# Changes to a minibinder against toluene-4-monooxygenase system protein D

The target is toluene-4-monooxygenase system protein D.

Target sequence: MKNPVGPILRMGDEVEQVIAAIEDDNPDKEIEVVDRGAYVRVQGEDRVVLTEETLRRYLGSEFEIRSLETMMSSFAGRAITTSGAIVWERISARKAAAAGKGVRA

Starting binder sequence: SKSKIEELQKKMEDIVSSLKAIGSEDSAKALGFGLNFLISQFKAGTPKKTLLQYAENDLENAEYYLKDPENKKTEKLLKEFIKVAKELIAELKQ

Predicted complex (target, then binder):
């Protein structure tokens, strides 16, 4: 996979539901799941989106996007968090570093 | 040893701080996130076998960001982080 981006999740009971939510939010994209035992890399090429709306369908109507950070051990790419979604995207050298404002980790 | 592990973790923290200071925010955030998780697990008494996997994740992530570093300073810091991460992995295998 060229330019893999996405979350790295701690192994836990909710991992399969988060993966399903990612697949739903990226329906035209191949989502690769790499299980390392203690953590799982969930990645797609160039850009992966995960929305609070979709997470709530799998994890409950009260789930908050900021709670995802407690389920992550890290991530690949540039992480951009808004009030209702998190996006991981490929890094362009200078522009990505300059535009990293607003990322929550 | 535990003292050596803590020394190597501190070196990695210093490198993440240097990445932040020079404006390499994407790599600093990702590596900082992974390192903070590893350190918290070490303090919680997590078995070395599991800590090894977390250290391997930190190494893999540093290699990810090294593929397209923003500048020469970022490249140097990422290589240094990788070197220390490999030392930490070796220490955890003992």
């Amino acid at each position: 996979m060229k330019n893999p981006v996405g979350p790295i999740l701690r192994m836990g009971d909710e991992v399969e539901q988060v993966i399903a939510a990612i697949e739903d939010d990226n329906p035209d994209k191949e989502i690769e799941v790499v299980d390392r035992g203690a953590y799982v890399r969930v990645q797609g090429e160039d850009r992966v989106v995960l929305t609070e709306e979709t997470l709530r369908r799998y994890l409950g109507s009260e789930f908050e996007i900021r709670s995802l950070e407690t389920m992550m051990s890290s991530f690949a790419g540039r992480a951009i968090t808004t009030s209702g979604a998190i996006v991981w995207e490929r890094i362009s050298a200078r522009k990505a570093a300059a535009a990293g404002k607003g990322v929550r980790a | 040893s535990k003292s050596k592990i803590e020394e190597l973790q501190k070196k990695m923290e210093d490198i993440v701080s240097s990445l932040k200071a020079i404006g390499s925010e994407d790599s600093a955030k990702a590596l900082g996130f992974g390192l903070n998780f590893l350190i918290s697990q070490f303090k919680a008494g997590t078995p070395k076998k599991t800590l090894l996997q977390y250290a391997e994740n930190d190494l893999e992530n540093a290699e990810y960001y090294l593929k397209d570093p923003e500048n020469k300073k970022t490249e140097k810091l990422l290589k240094e982080f990788i070197k220390v991460a490999k030392e930490l992995i070796a220490e955890l295998k003992q």

Every structure and binding effect described here is a computational prediction rather than a measurement.

Mutant 1. A30M seems to enhance predicted affinity greatly over the starting design. On binder helix 2, alanine touches target F75 and makes a backbone hydrogen bond to target S74. Methionine gives up that bond but reaches both F75 and A76 of the target, suggesting that a longer side chain fills this site better. Elsewhere, binder D26 gains a salt bridge to target R78, and binder Q53 and Y54 settle against target Y39, while binder Y64 loses several contacts. This mutant becomes the incumbent, the design on which further changes are made.

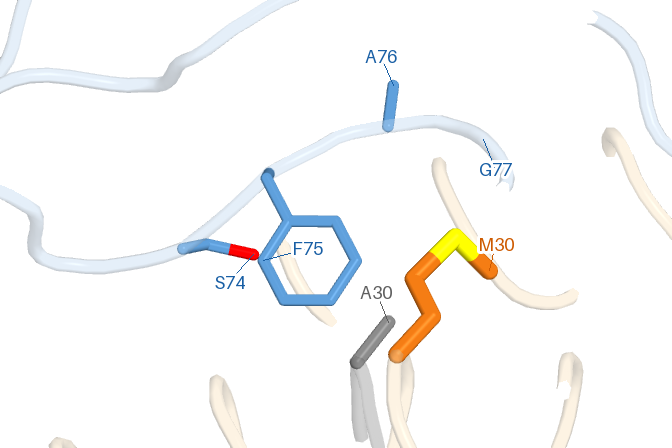
A30M beside target S74, F75 and A76, with the old side chain gray, the new one orange and target residues blue. These views use one predicted model apiece and draw its polar contacts as dashes; the description keeps to bonds found in a majority of the models.

Mutant 2. Swapping in F37Y is predicted to leave the design about as good a binder as the incumbent. Either ring at this helix 2 position rests against target R10 and S73. The added hydroxyl finds no hydrogen-bond partner on the target, so the ring itself probably does the work. The incumbent keeps F37.

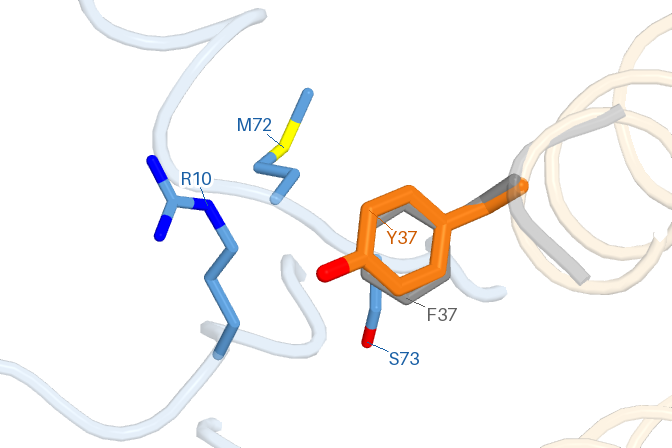
F37Y with target R10, M72 and S73.

Mutant 3. In the modelled complex, the N57D variant binds far less favorably than the incumbent. Binder N57, on helix 3, lies against target I8 and Y39 and hydrogen-bonds to target R41 and S74. Aspartate is similar in size, but it lacks the amide's hydrogen-bond donor and brings a charge that may be costly to bury. The variant cannot be placed reliably on the target, so this explanation is tentative. N57 stays.

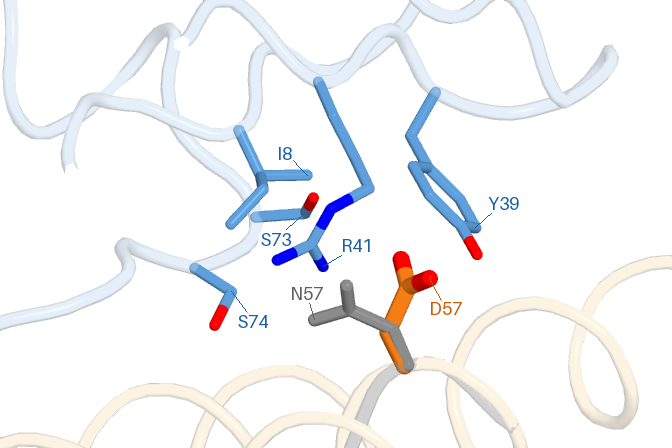
N57D laid onto the incumbent's pose, among target I8, Y39, R41 and S74.

Mutant 4. The predicted grip of the N57E variant on the target loosens. Glutamate still touches target I8 and Y39, and it hydrogen-bonds to target S73 and the backbone of S74. However, the bond to target R41 disappears, and binder Y54 loses contact with target Y39. Both acids fare worse than asparagine, which suggests that the site prefers a neutral amide despite the nearby arginine. The change is dropped.

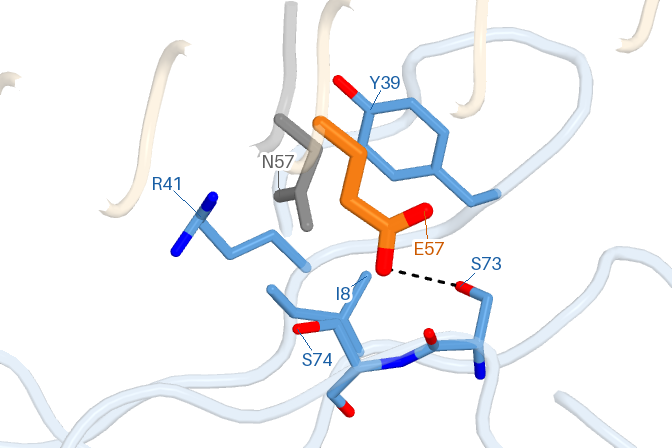
N57E with target I8, Y39, R41, S73 and S74.

Mutant 5. The computed effect of D26F+K29W on binding is strongly negative. Both positions sit on binder helix 2. Phenylalanine preserves the aspartate's packing against target R78 and I91 but cannot form its salt bridge to R78. Tryptophan leans on target F75, which the lysine only grazes. Losing the charge pair is a plausible cause, although this mutant cannot separate the two changes. Neither is kept.

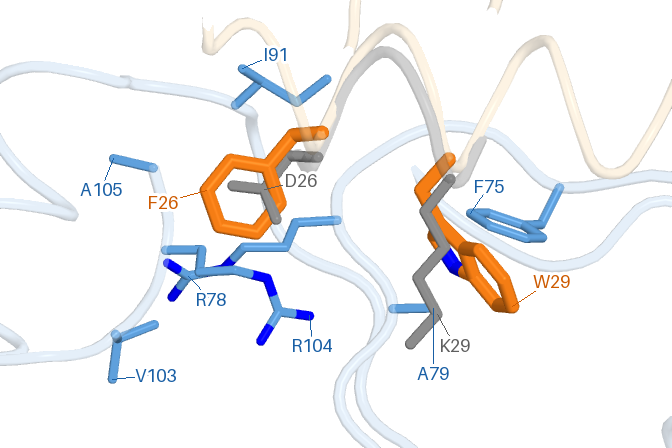
D26F+K29W near target F75, R78 and I91.

Mutant 6. E25D+F37S likely disfavors complex formation, by a large predicted margin. On binder helix 2, neither acid at position 25 holds a lasting contact with the target. Serine at 37 touches target S73 and hydrogen-bonds to its backbone, but loses the ring's contact with target R10. Binder Y64 also parts from target N3. The missing ring is the more obvious suspect, though a contribution from E25D cannot be excluded. The incumbent stands.

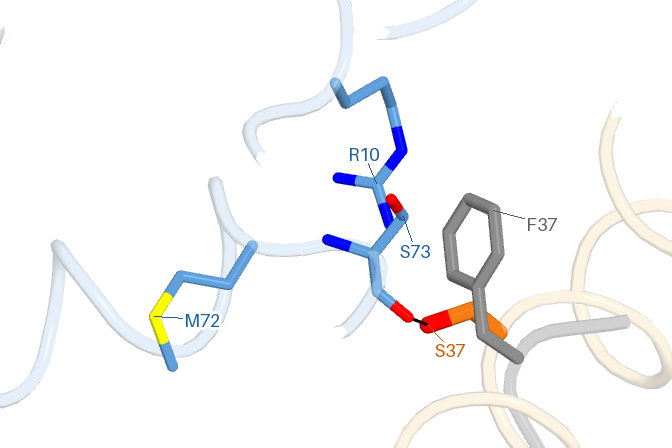
F37S beside target R10, M72 and S73.

Mutant 7. S27V+E70Y seems to raise the predicted affinity. On binder helix 2, S27 has no stable target partner, whereas valine meets target I91. In a binder loop, E70 touches only target A93, while tyrosine spreads across target I91, A93 and A96. Both changes bring nonpolar surface to nonpolar target side chains, so either or both could account for the gain. The pair is carried forward in the new incumbent.

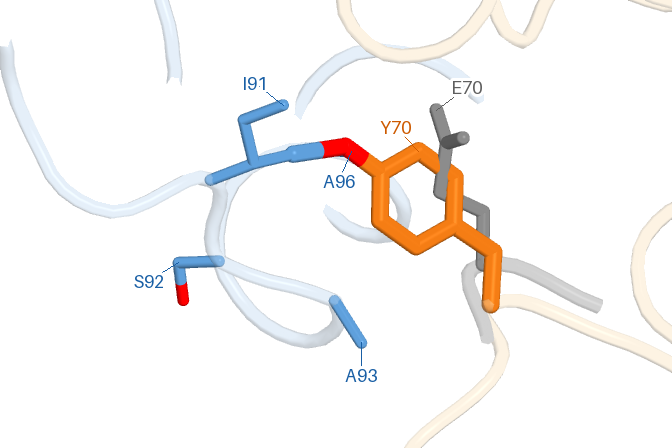
E70Y with target I91, A93 and A96.

Mutant 8. Swapping in Q53E is expected to give a binder about equal to the incumbent. Binder Q53, on helix 3, hydrogen-bonds to the backbone of target R36 and A38 and lies against A38 and Y39. Glutamate retains all of this except the bond to R36, and binder Y70 gains a bond to the backbone of target I91. The loss and gain may offset each other. Q53 remains.

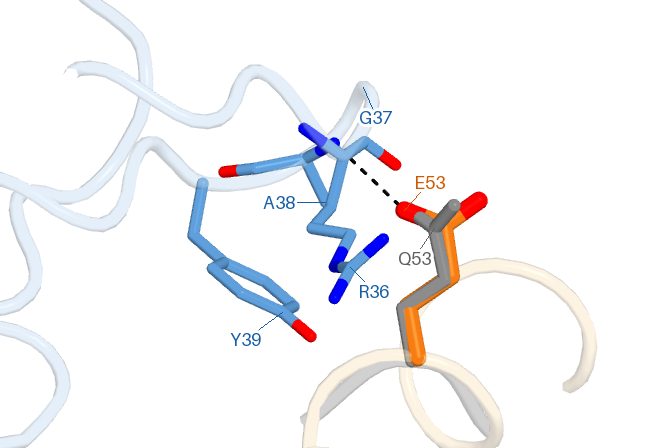
Q53E alongside target R36, A38 and Y39.

Mutant 9. Modelled with the target, the Q53F variant binds less favorably than the incumbent. The ring covers target R36, A38 and Y39, but the hydrogen bonds to the target backbone are gone, and binder Y54 loses contact with target A38. Since glutamate keeps the bond to A38 and is tolerated, this target loop appears to favor a polar partner over extra packing. The change is discarded.

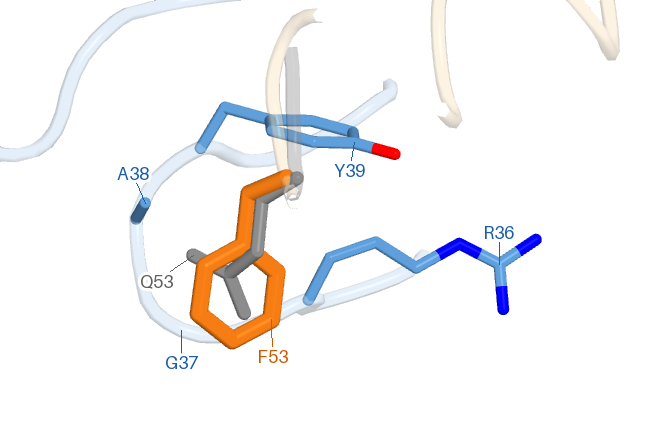
Q53F alongside target R36, A38 and Y39.

Mutant 10. The computed grip of the Y54R+Y70F variant on the target weakens. On binder helix 3, Y54 rests against target A38, Y39 and S73, and arginine trades that packing for a hydrogen bond to S73. At binder position 70, phenylalanine keeps the tyrosine's contacts and adds target S92, while binder Y65 gains a bond to the backbone of target I91. The lost packing points toward Y54R as the cause, without isolating it. Both tyrosines stay.

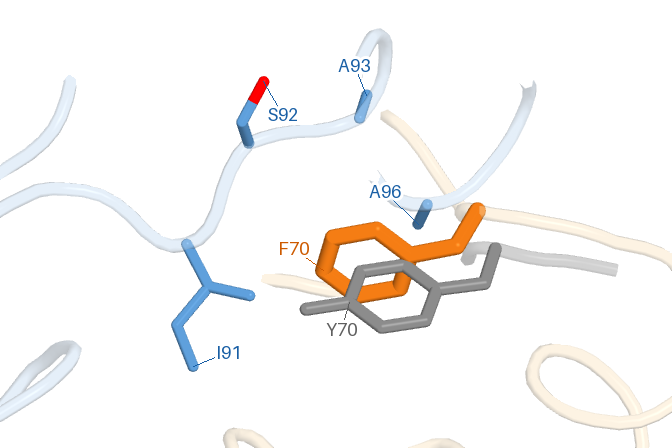
Y70F with target I91, S92, A93 and A96.

Mutant 11. The predicted effect of M30N on binding is about neutral. In the incumbent, M30 lies across target F75, A76 and G77. Asparagine packs only against F75, but hydrogen-bonds to the backbone of F75 and G77. An exposed stretch of backbone offers polar groups as well as surface to cover, and the two side chains may be comparable ways of reaching farther than alanine can. M30 is retained.

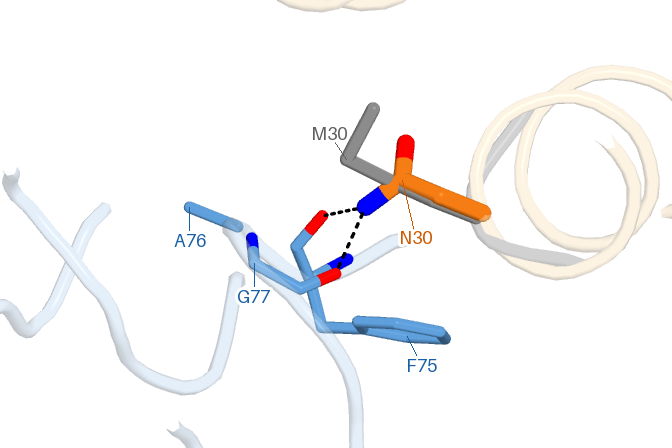
M30N next to target F75, A76 and G77.

Mutant 12. D26W likely works against complex formation, and the predicted loss is large. Binder D26 touches target I91 and forms the salt bridge to target R78, which a bulky, uncharged tryptophan cannot reproduce. No dependable bound arrangement emerges, so the new contacts are unknown. Both mutants with an aromatic residue here fare badly, consistent with a need for negative charge, small size or both. D26 stays.

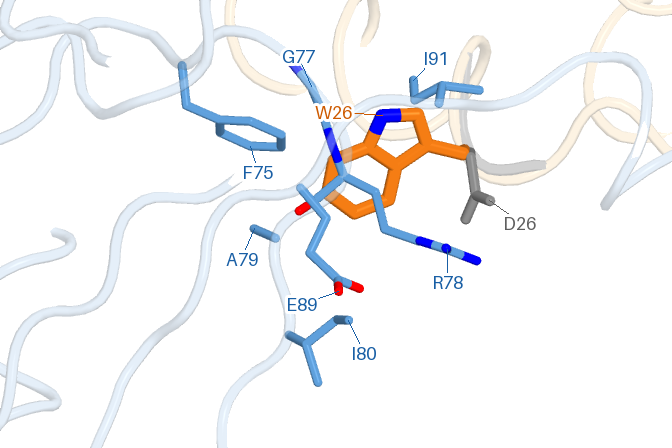
D26W laid onto the incumbent's pose, near target F75, R78 and I91.

Mutant 13. Y64E seems to enhance the computed affinity. On binder helix 3, tyrosine touches target P4 and hydrogen-bonds to the backbone of target N3. Glutamate keeps only the P4 contact, so the local contacts do not explain the improvement. Neighboring binder Y65 gains a bond to the backbone of target I91, which may reflect a small adjustment of the interface. This mutant becomes the incumbent.

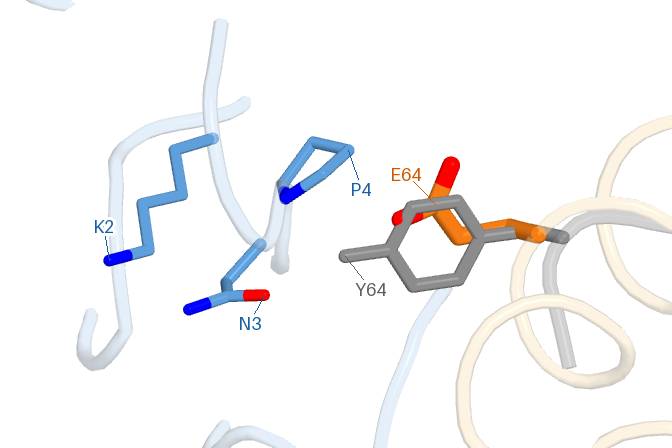
Y64E beside target K2, N3 and P4.

Mutant 14. Swapping in Y54F+E60L is predicted to leave binding about as strong as the incumbent's. Phenylalanine at binder position 54 keeps the packing against target A38 and Y39 and also touches S73, so the hydroxyl looks dispensable. Farther along helix 3, binder E60 forms salt bridges to target R36 and R41, whereas leucine merely brushes target Y39 and R41. Either those bridges add little overall, or the other change compensates for their loss. Neither change is adopted.

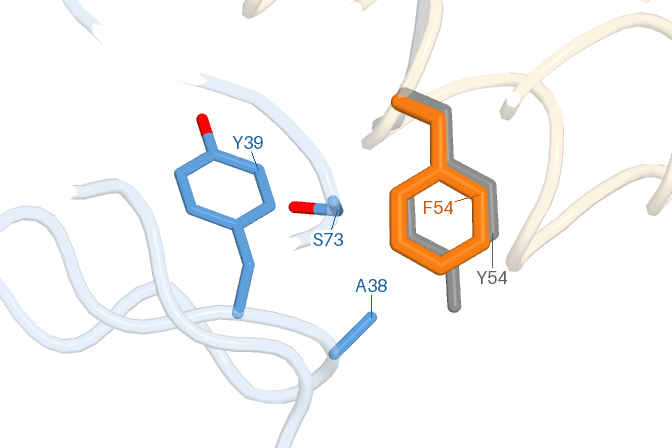
Y54F with target A38, Y39 and S73.

Mutant 15. In the computed complex, the Y65S variant binds about as favorably as the incumbent. Binder Y65, on helix 3, sits against target G77 and I91 and hydrogen-bonds to the I91 backbone. The much shorter serine makes no persistent target contact. The contacts do not explain why this costs so little, a reminder that a residue can touch the target without contributing much. Y65 is kept.

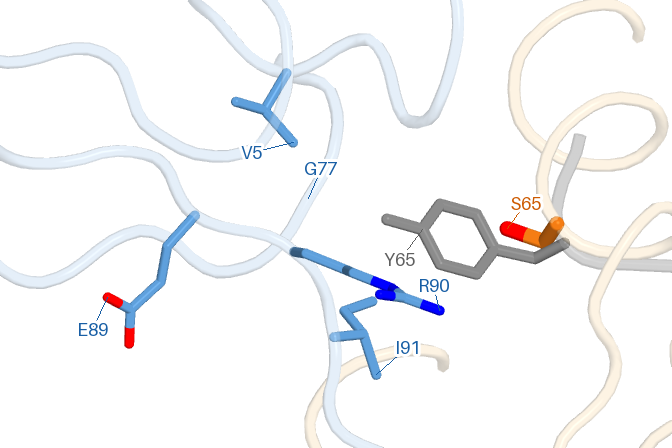
Y65S near target G77, R90 and I91.

Mutant 16. The modelled grip of the Y65L variant on the target neither tightens nor loosens appreciably. Leucine makes only glancing contact with target I91, losing both the hydrogen bond and the packing against target G77. With aromatic, small polar and aliphatic side chains all faring alike, binder position 65 appears permissive. The incumbent is unchanged.

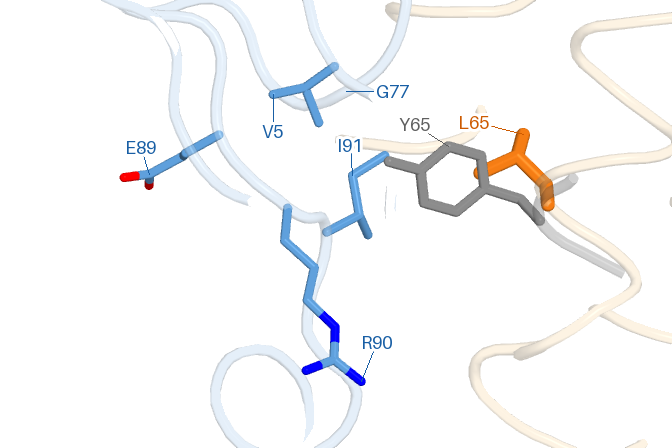
Y65L near target G77, R90 and I91.

Mutant 17. The expected effect of E64L on binding is roughly neutral. Leucine rests on target P4 just as glutamate does. Because an uncharged side chain serves equally well, the earlier gain at binder position 64 probably owes more to removing tyrosine than to adding a negative charge. E64 stays.

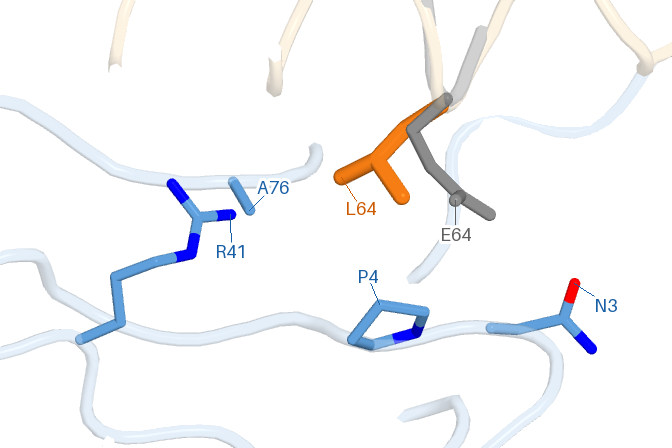
E64L with target N3, P4, R41 and A76.

The best design overall is mutant 13, which carries S27V+A30M+Y64E+E70Y and is predicted to bind far better than the starting design, with a confidently modelled interface.

Final binder sequence: SKSKIEELQKKMEDIVSSLKAIGSEDVAKMLGFGLNFLISQFKAGTPKKTLLQYAENDLENAEEYLKDPYNKKTEKLLKEFIKVAKELIAELKQ

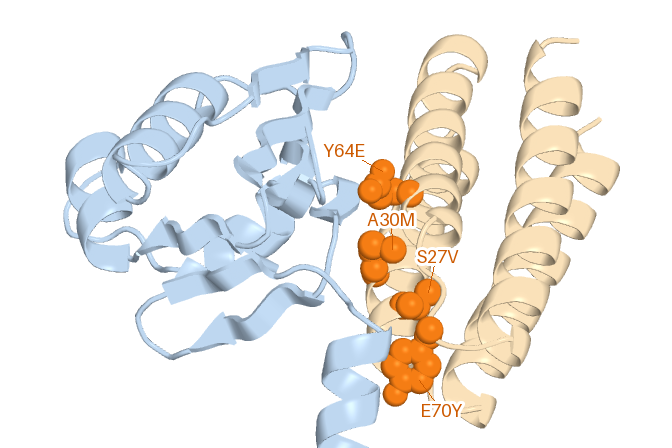
The whole final complex, with the target pale blue, the binder pale orange and the side chains that differ from the start shown as orange spheres.

Against this target, the predictions favor a binder that covers the stretch from target M72 to R78 and pairs that packing with well-placed polar groups. On binder helix 2, they favor aspartate at 26 facing target R78, methionine or asparagine at 30 reaching along target F75 to G77, and probably an aromatic ring at 37 against target R10 and S73. On binder helix 3, they favor a hydrogen-bonding side chain at 53, probably a ring at 54 against target A38 and Y39, and asparagine at 57 bonding to target R41 and S74. Binder V27 and Y70 are favored as a pair, covering target I91, A93 and A96.

Binder F33 also packs along target M72 to F75, binder N61 hydrogen-bonds to target R41, S74 and F75, and binder D68 forms a salt bridge with target R90, although no mutant tests these three. There is more freedom at binder position 65, and possibly at 60, while 64 does better with glutamate or leucine than with tyrosine. In the binder, the predictions argue against a bulky aromatic at 26, alanine at 30, phenylalanine at 53 and an acid at 57, and, less certainly, against giving up the rings at 37 and 54.